The target is thioredoxin: MSEFNAIYRKVCLGDRFDISAYKQCEKIYNHQQQKIDDIAGHIKTLKALHKEGNLTVGDVKMFLNGVEGIL

The starting minibinder is: SNIDVKKTEREIRSAVRTVAETVPDKETGLVIAGILALTIIVKAVDEAEARPGVDPAELRRETNQLFSIAFDALDELEAIYDAREAAANN

Computed backbone of the complex, before any changes:
């Protein structure tokens, strides 16, 4: 079960469920969650580069600039 | 030295501690702490490079030390979040 579905069920129960509101809230949640997941994946890549001895400040600057575009 | 590594470590750990205290969501907290820690490192390197007489080999060593500090701090933060989740399930 997705984390959003669990959150939404705690807020909206029974016959007050609105499929349009659910879809809008899911889209907002997934847009933010996808951004978080994308950034987390990039951080893991930077950590892996560091373990290989290959992480540079340029790589980190490129990451930080890319975060601005994701958000 | 080109970077005050101990001062920079304190800045990184202070930022990570603030995230631990203010951001309840694990994934969000780890991302914010990662961005903050890496930003602190970039700023420290940029400040060092702006001064004359930078030793490139020493700067590279200091930078790698700071990367290790940042990723270790993120691992510690993840452990904090995991311990909170375990406690909440009891």
């Amino acid at each position: 079960m997705s984390e959003f579905n669990a959150i939404y069920r705690k807020v909206c129960l029974g016959d007050r469920f609105d499929i349009s509101a659910y879809k809008q809230c899911e889209k907002i949640y997934n847009h933010q969650q996808q951004k978080i997941d994308d950034i987390a994946g990039h951080i893991k890549t930077l950590k892996a580069l560091h373990k290989e001895g290959n992480l540079t400040v340029g790589d980190v600057k490129m990451f930080l600039n890319g975060v601005e575009g994701i958000l | 030295s080109n970077i005050d590594v101990k001062k920079t470590e304190r800045e990184i750990r202070s930022a990570v501690r603030t995230v631990a205290e203010t951001v309840p969501d694990k994934e969000t907290g780890l991302v914010i702490a990662g961005i903050l820690a890496l930003t602190i490192i970039v700023k420290a390197v940029d400040e060092a490079e702006a001064r004359p007489g930078v030793d490139p080999a020493e700067l590279r060593r200091e930078t790698n030390q700071l990367f290790s500090i940042a990723f270790d701090a993120l691992d510690e933060l993840e452990a904090i979040y995991d311990a909170r989740e375990a406690a909440a399930n009891n």

All structures and binding changes here are computed predictions, not measurements.

The first mutant changes the binder's L to T at position 30, V to T at 42, S to K at 68 and D to I at 75. On the target, L30 grazes I43, V42 sits against V60, K61 and L64, S68 hydrogen-bonds to H50, and D75 pairs with K47. The predicted binding call is a loss. The hydrogen bond and salt bridge disappear, and the more polar T42 lets go of the target's L64, any of which could contribute.

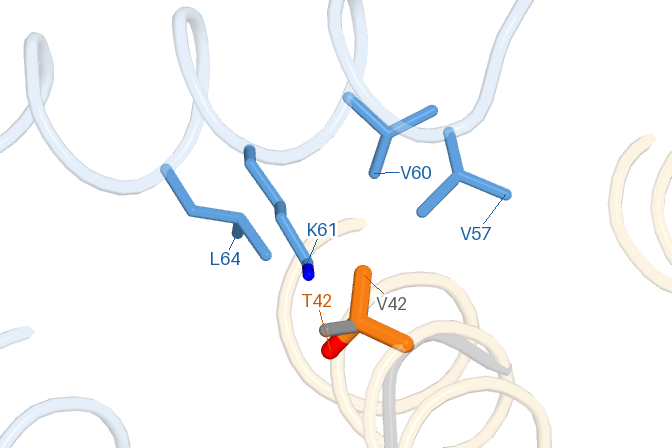
V to T at position 42 near target V57, V60, K61 and L64, with the old side chain gray, the new one orange and target residues blue. In every panel, a dashed line is a polar contact in that particular model; the text goes by what most predictions agree on, which may be fewer bonds.

Next come T to H at position 28, I to L at 32, G to A at 34 and S to Q at 68. T28 and G34 only brush the target's I36 and I43 respectively, I32 has no stable contact, and S68 bonds to its H50. As modeled, this set appears to enhance binding. H28 and A34 now rest on those isoleucines, and Q68 adds packing to the hydrogen bond, so fuller surface coverage probably helps. This becomes the parent.

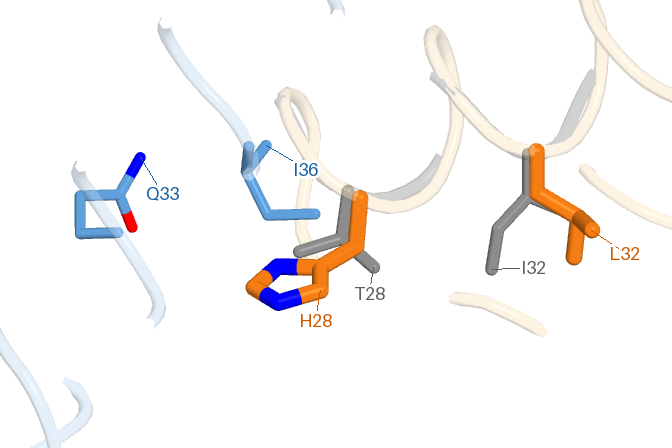
T to H at position 28 and I to L at 32, with target Q33 and I36.

Now take L to K at position 38, T to A at 63, F to P at 67 and F to Q at 71. On the target, L38 touches V60 and F63, T63 skims V57, F67 covers H50, L55, T56, V57 and V60, and F71 covers L46, K47, H50 and L55. Predicted binding goes sharply downward. No reliable complex emerges, plausibly because both aromatics are gone, a charge faces a greasy patch and proline disrupts a helix.

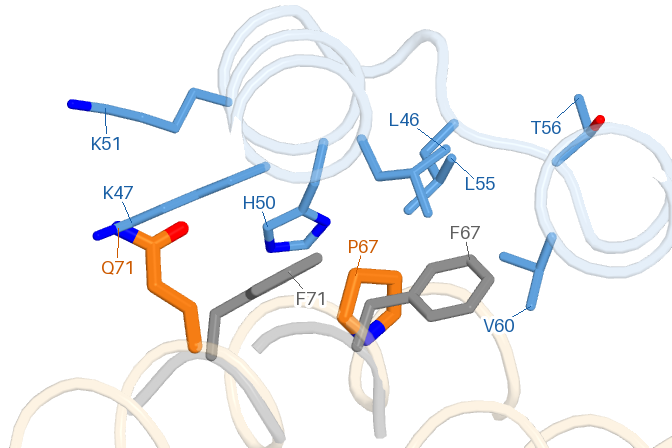
F to P at position 67 and F to Q at 71, overlaid on the parent's pose near target H50, L55 and V60.

Another mutant has D to L at position 25, F to I at 67 and Q to L at 68. D25 lies near the target's like-charged E3, while F67 and Q68 meet its H50 region. With these, the binder is predicted to bind much less tightly. The charge repulsion goes, but I67 hardly reaches the target's H50 and L55, and L68 packs without hydrogen bonding. Isoleucine seems a poor substitute for a broad ring.

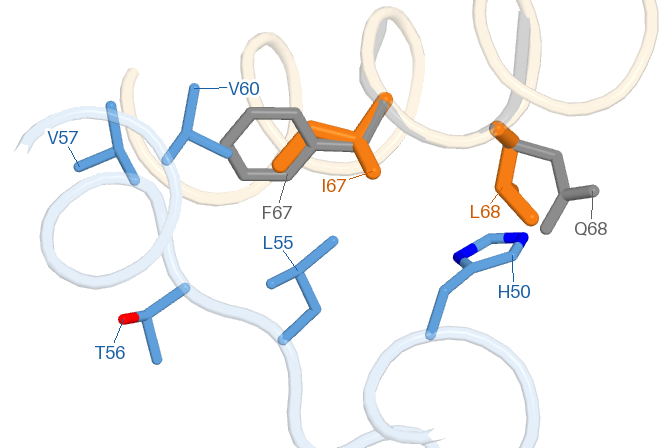
F to I at position 67 and Q to L at 68, with target H50, L55, T56, V57 and V60.

Then there are H to R at position 28, F to H at 67 and D to E at 75, where the parent contacts the target's I36, L55 patch and K47 respectively. The prediction: a worse binder. R28 adds the target's Y29 and E75 keeps the salt bridge, but H67 misses its T56, V57 and V60. A smaller, polar ring probably suits those valines poorly.

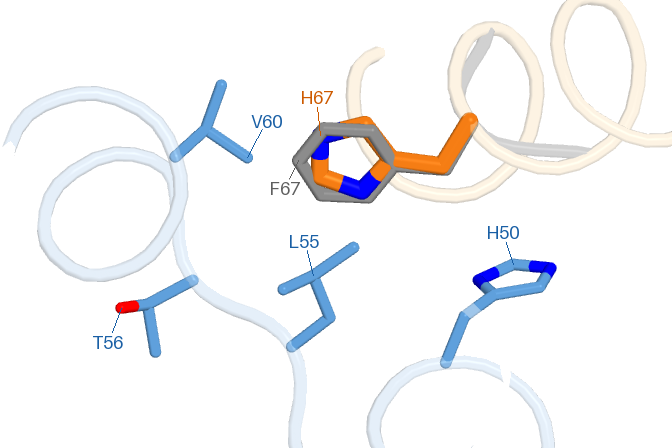
F to H at position 67, with target H50, L55, T56 and V60.

The following mutant combines V to D at position 31, I to Y at 35, L to K at 38 and N to Q at 64. On the target, V31 lies against I39, A40 and I43, I35 and L38 share F63, and N64 brushes H50 and L55. The binder ends up binding far worse in the model. It finds no convincing placement, likely because burying charges against nonpolar side chains costs them their water.

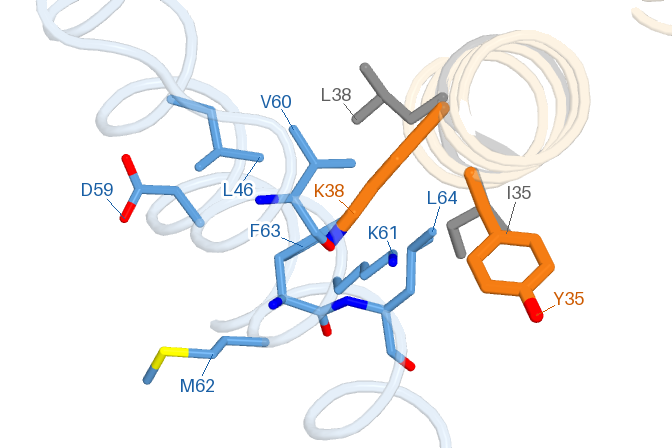
L to K at position 38 and I to Y at 35, overlaid on the parent's pose near target V60, F63 and L64.

Consider N to S at position 64, F to L at 67, Q to N at 68 and D to E at 75. The first three old residues surround the target's H50, and D75 pairs with its K47. The computed call is a loss. N68 and E75 preserve the polar links, but S64 disengages and L67 holds only the target's L55. Hydrophobicity without reach appears insufficient at 67.

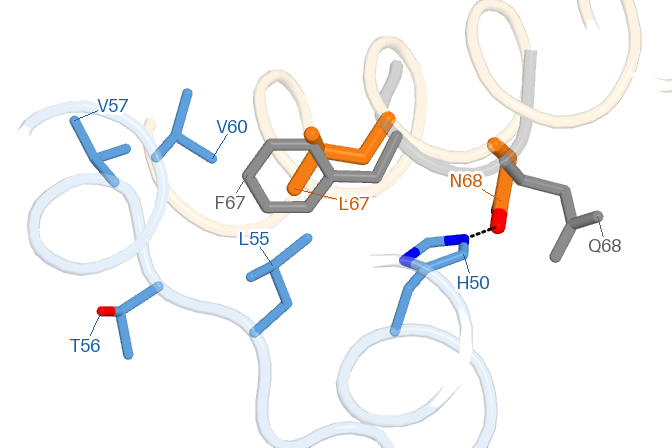
F to L at position 67 and Q to N at 68, with target H50, L55, T56, V57 and V60.

Next are R to K at position 60, F to Y at 71 and D to N at 75. R60 hydrogen-bonds to the target backbone at G53 and L55, F71 packs around its L46 and L55, and D75 pairs with its K47. As modeled, these appear to impair binding severely. K60 loses the backbone bonds, Y71 leaves both leucines, and N75 trades the salt bridge for a hydrogen bond. Each conservative swap seems to remove something specific.

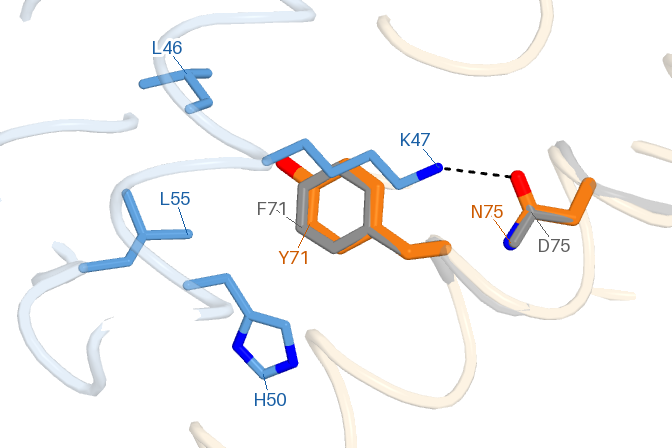
F to Y at position 71 and D to N at 75, with target L46, K47, H50 and L55.

This mutant carries A to L at position 34, R to A at 60, F to V at 67 and F to L at 71. A34 touches the target's I43, while the other three converge on its L55. The predicted direction is steeply downward. L34 still meets I43, but A60 contacts nothing and both ring replacements cover less. The binder's V31 also loses contacts and its D75 salt bridge breaks, suggesting a wider disturbance.

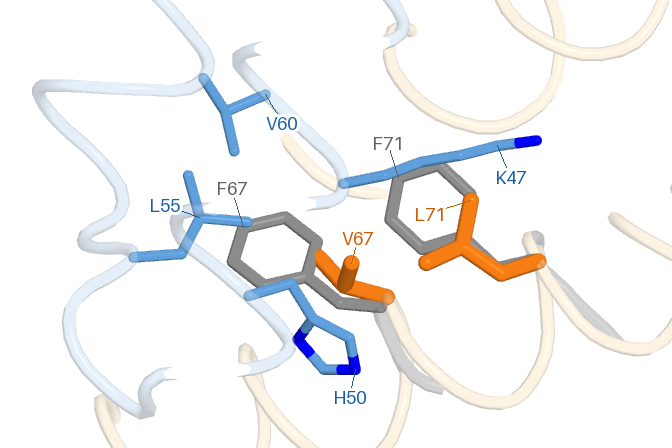
F to V at position 67 and F to L at 71, with target K47, H50, L55 and V60.

Now come A to R at position 34, L to I at 38, N to Q at 64 and F to L at 67. On the target, A34 meets I43, L38 meets V60 and F63, and N64 and F67 adjoin L55. With these, the binder is expected to bind far less tightly. No dependable pose results, so blame is uncertain, though a long, charged arginine may crowd a spot that fits alanine.

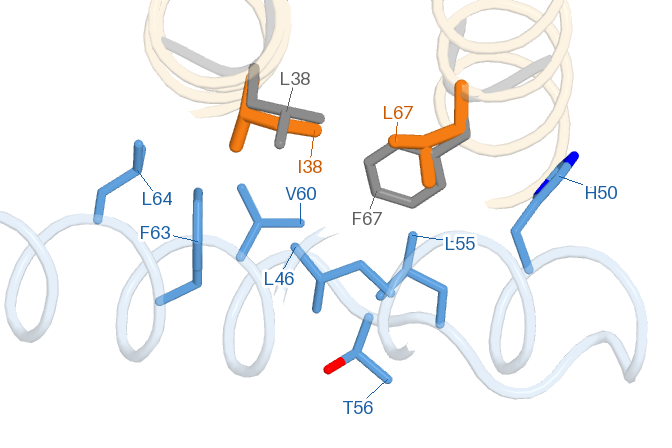
F to L at position 67 and L to I at 38, overlaid on the parent's pose near target L55, V60 and F63.

Take H to N at position 28, D to Y at 46 and R to Q at 60. These replace packing on the target's I36, a salt bridge to its K61 and bonds to its backbone. The modeled result: a worse binder. N28 only skims the target, and Y46 and Q60 make no lasting contact, so lost polar anchoring is a reasonable explanation.

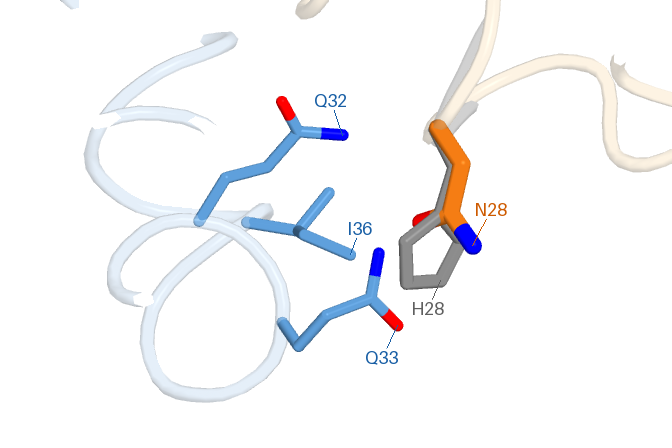
H to N at position 28, with target Q32, Q33 and I36.

Another mutant pairs E to S at position 27 with K to E at 43. E27 grazes the target's Q33 and I36, and K43 has no consistent contact. The binder ends up binding better in the prediction. S27 hydrogen-bonds to Q33, and the binder's L36 picks up the target's V11. The new bond may help, although E43, still out of contact, could act indirectly. This is the new parent.

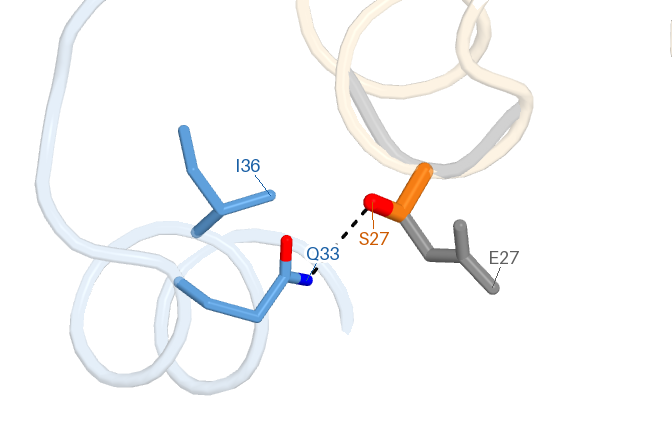
E to S at position 27, with target Q33 and I36.

Then come L to R at position 36, L to A at 38 and Q to A at 68. On the target, L36 touches V11, L38 touches V60 and F63, and Q68 bonds to H50. The predicted call is a gain. The binder shifts, so that A38 meets the target's F63 and L64, while the binder's V42 gains L64 and its T63 gains V57. R36 contacts nothing steadily and the H50 bond is gone. Smaller side chains may let the helices reseat, and this mutant becomes the parent.

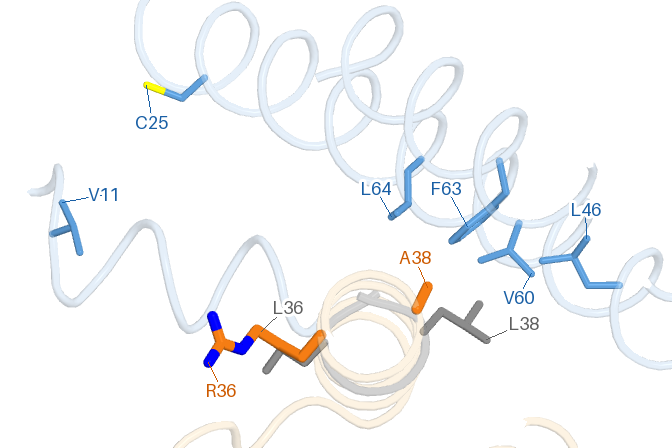
L to A at position 38 and L to R at 36, with target V11, C25, V60, F63 and L64.

Next are I to M at position 35, R to F at 60, F to L at 67 and D to A at 75. On the target, I35 contacts F63 and V67, R60 now just brushes G53, F67 spans L55 to V57 plus V60, and D75 pairs with K47. As modeled, these appear to impair binding greatly. M35 keeps its partners, but F60 and A75 have none and L67 retains only L55. Lost ring coverage and charge pairing are the likely costs.

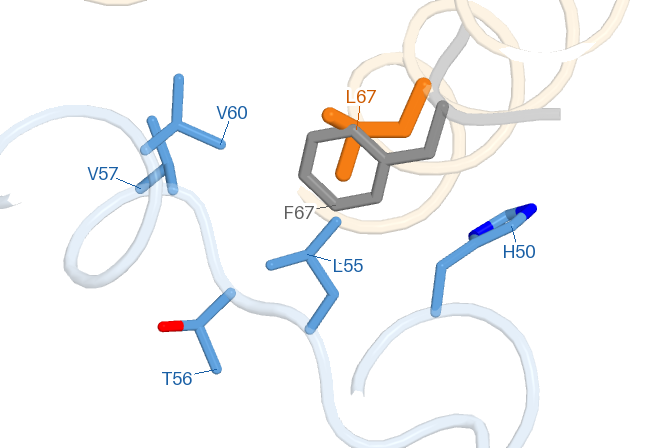
F to L at position 67, with target H50, L55, T56, V57 and V60.

This mutant has H to R at position 28, R to E at 60, N to Y at 64 and F to Y at 71. H28 rests on the target's I36, R60 and N64 skim its G53 to L55 loop, and F71 reaches its L46 and L55. Computed binding heads sharply downward. R28 keeps I36, E60 disengages and Y64 adds packing. Y71 bonds to the target's K47 backbone but again leaves both leucines, suggesting that its hydroxyl favors a different seating.

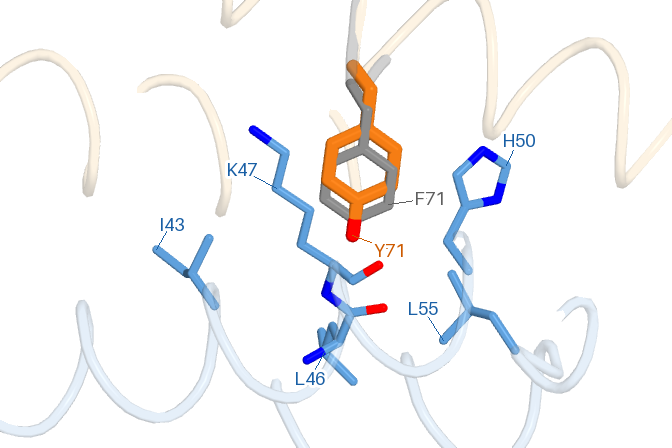
F to Y at position 71, with target I43, L46, K47, H50 and L55.

Consider H to D at position 28, T to M at 39, R to Y at 60 and D to T at 75. On the target, H28 covers I36, T39 and R60 graze L64 and G53 respectively, and D75 pairs with K47. With these, the binder is predicted to bind much less tightly. M39 packs against L64 and Y60 still grazes G53, but D28 scarcely reaches I36 and T75 loses the lysine. Those losses probably outweigh the added packing.

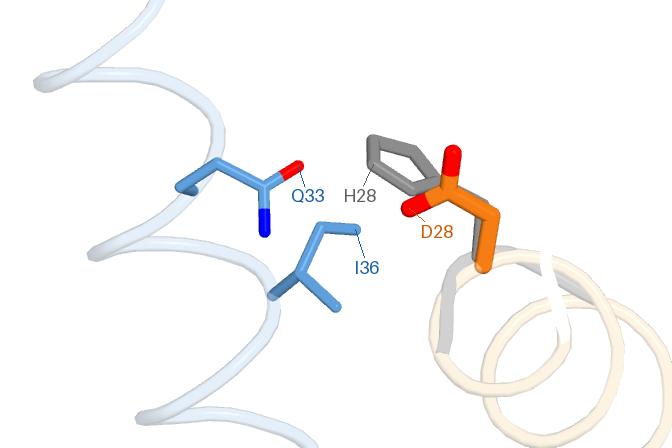
H to D at position 28, with target Q33 and I36.

Now take D to E at position 25, V to S at 45 and F to L at 67. D25 is near the target's E3, and V45 and F67 share its V57. The prediction: a worse binder. E25 moves clear and S45 still touches V57, but L67 again keeps only the target's L55. The missing ring is the recurring suspect, though polar serine may also contribute.

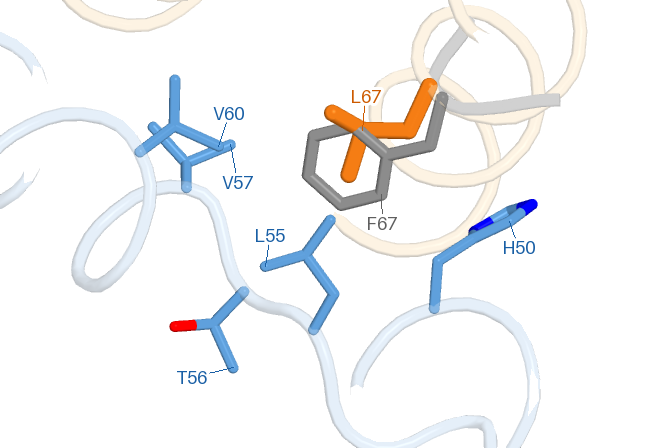
F to L at position 67, with target H50, L55, T56, V57 and V60.

Then there are I to V at position 35, V to L at 42 and A to V at 68. On the target, I35 meets F63 and V67, V42 meets V60, K61 and L64, and A68 brushes H50. The binder ends up binding far worse in the model. V35 and L42 keep their partners and V68 packs on H50, so these contacts explain little. The binder's D46 salt bridge and T63 packing vanish, hinting that extra bulk unseats it.

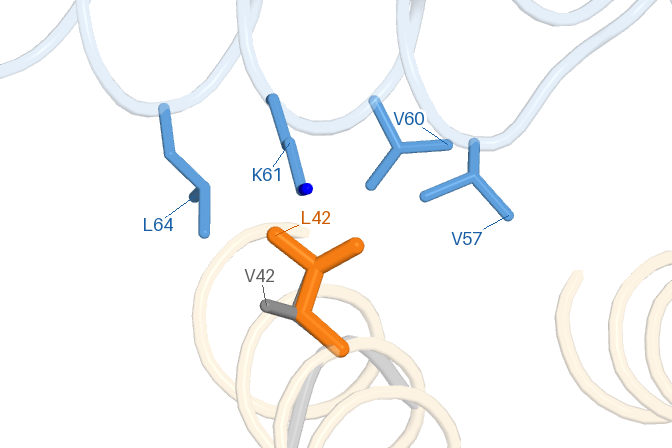
V to L at position 42, with target V57, V60, K61 and L64.

The best design, predicted to bind far better than the start, is: SNIDVKKTEREIRSAVRTVAETVPDKSHGLVLAAIRAATIIVEAVDEAEARPGVDPAELRRETNQLFAIAFDALDELEAIYDAREAAANN

It carries T to H at position 28, I to L at 32, G to A at 34, E to S at 27, K to E at 43, L to R at 36, L to A at 38, and S to A, by way of Q, at 68.

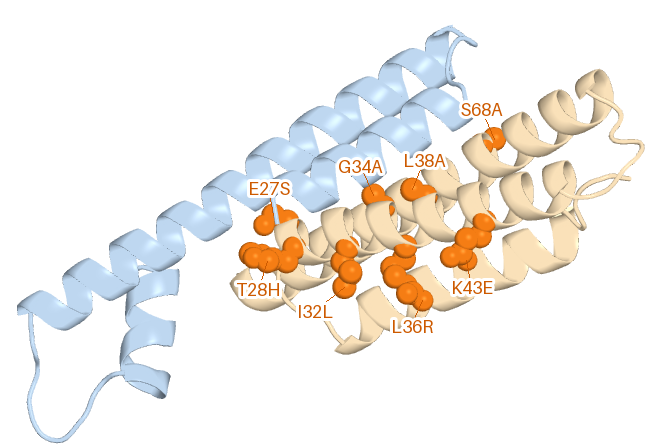
The final complex, with the target pale blue, the binder pale orange and side chains differing from the start as orange spheres.

Since substitutions always came in groups, preferences at single positions are inferences. The predictions favor phenylalanine at binder positions 67 and 71, covering the target's L46, L55, V57 and V60. Every mutant replacing either fares worse, even with tyrosine at 71. They also favor compact nonpolar residues along the binder's second helix: V31 and A34 against the target's I43, I35 and A38 against its F63, and V42 and V45 against its V60 and V57.

Around that core, the favored binder keeps D46 and D75 opposite the target's K61 and K47, with S27 bonding to its Q33 and H28 resting on its I36. Binder R60 is worth retaining despite its slight final contact, whereas the hydrogen bond from position 68 appears dispensable. The predictions argue against charges at 31, 34 or 38, smaller replacements for the two rings, and added bulk where the helices already fit closely.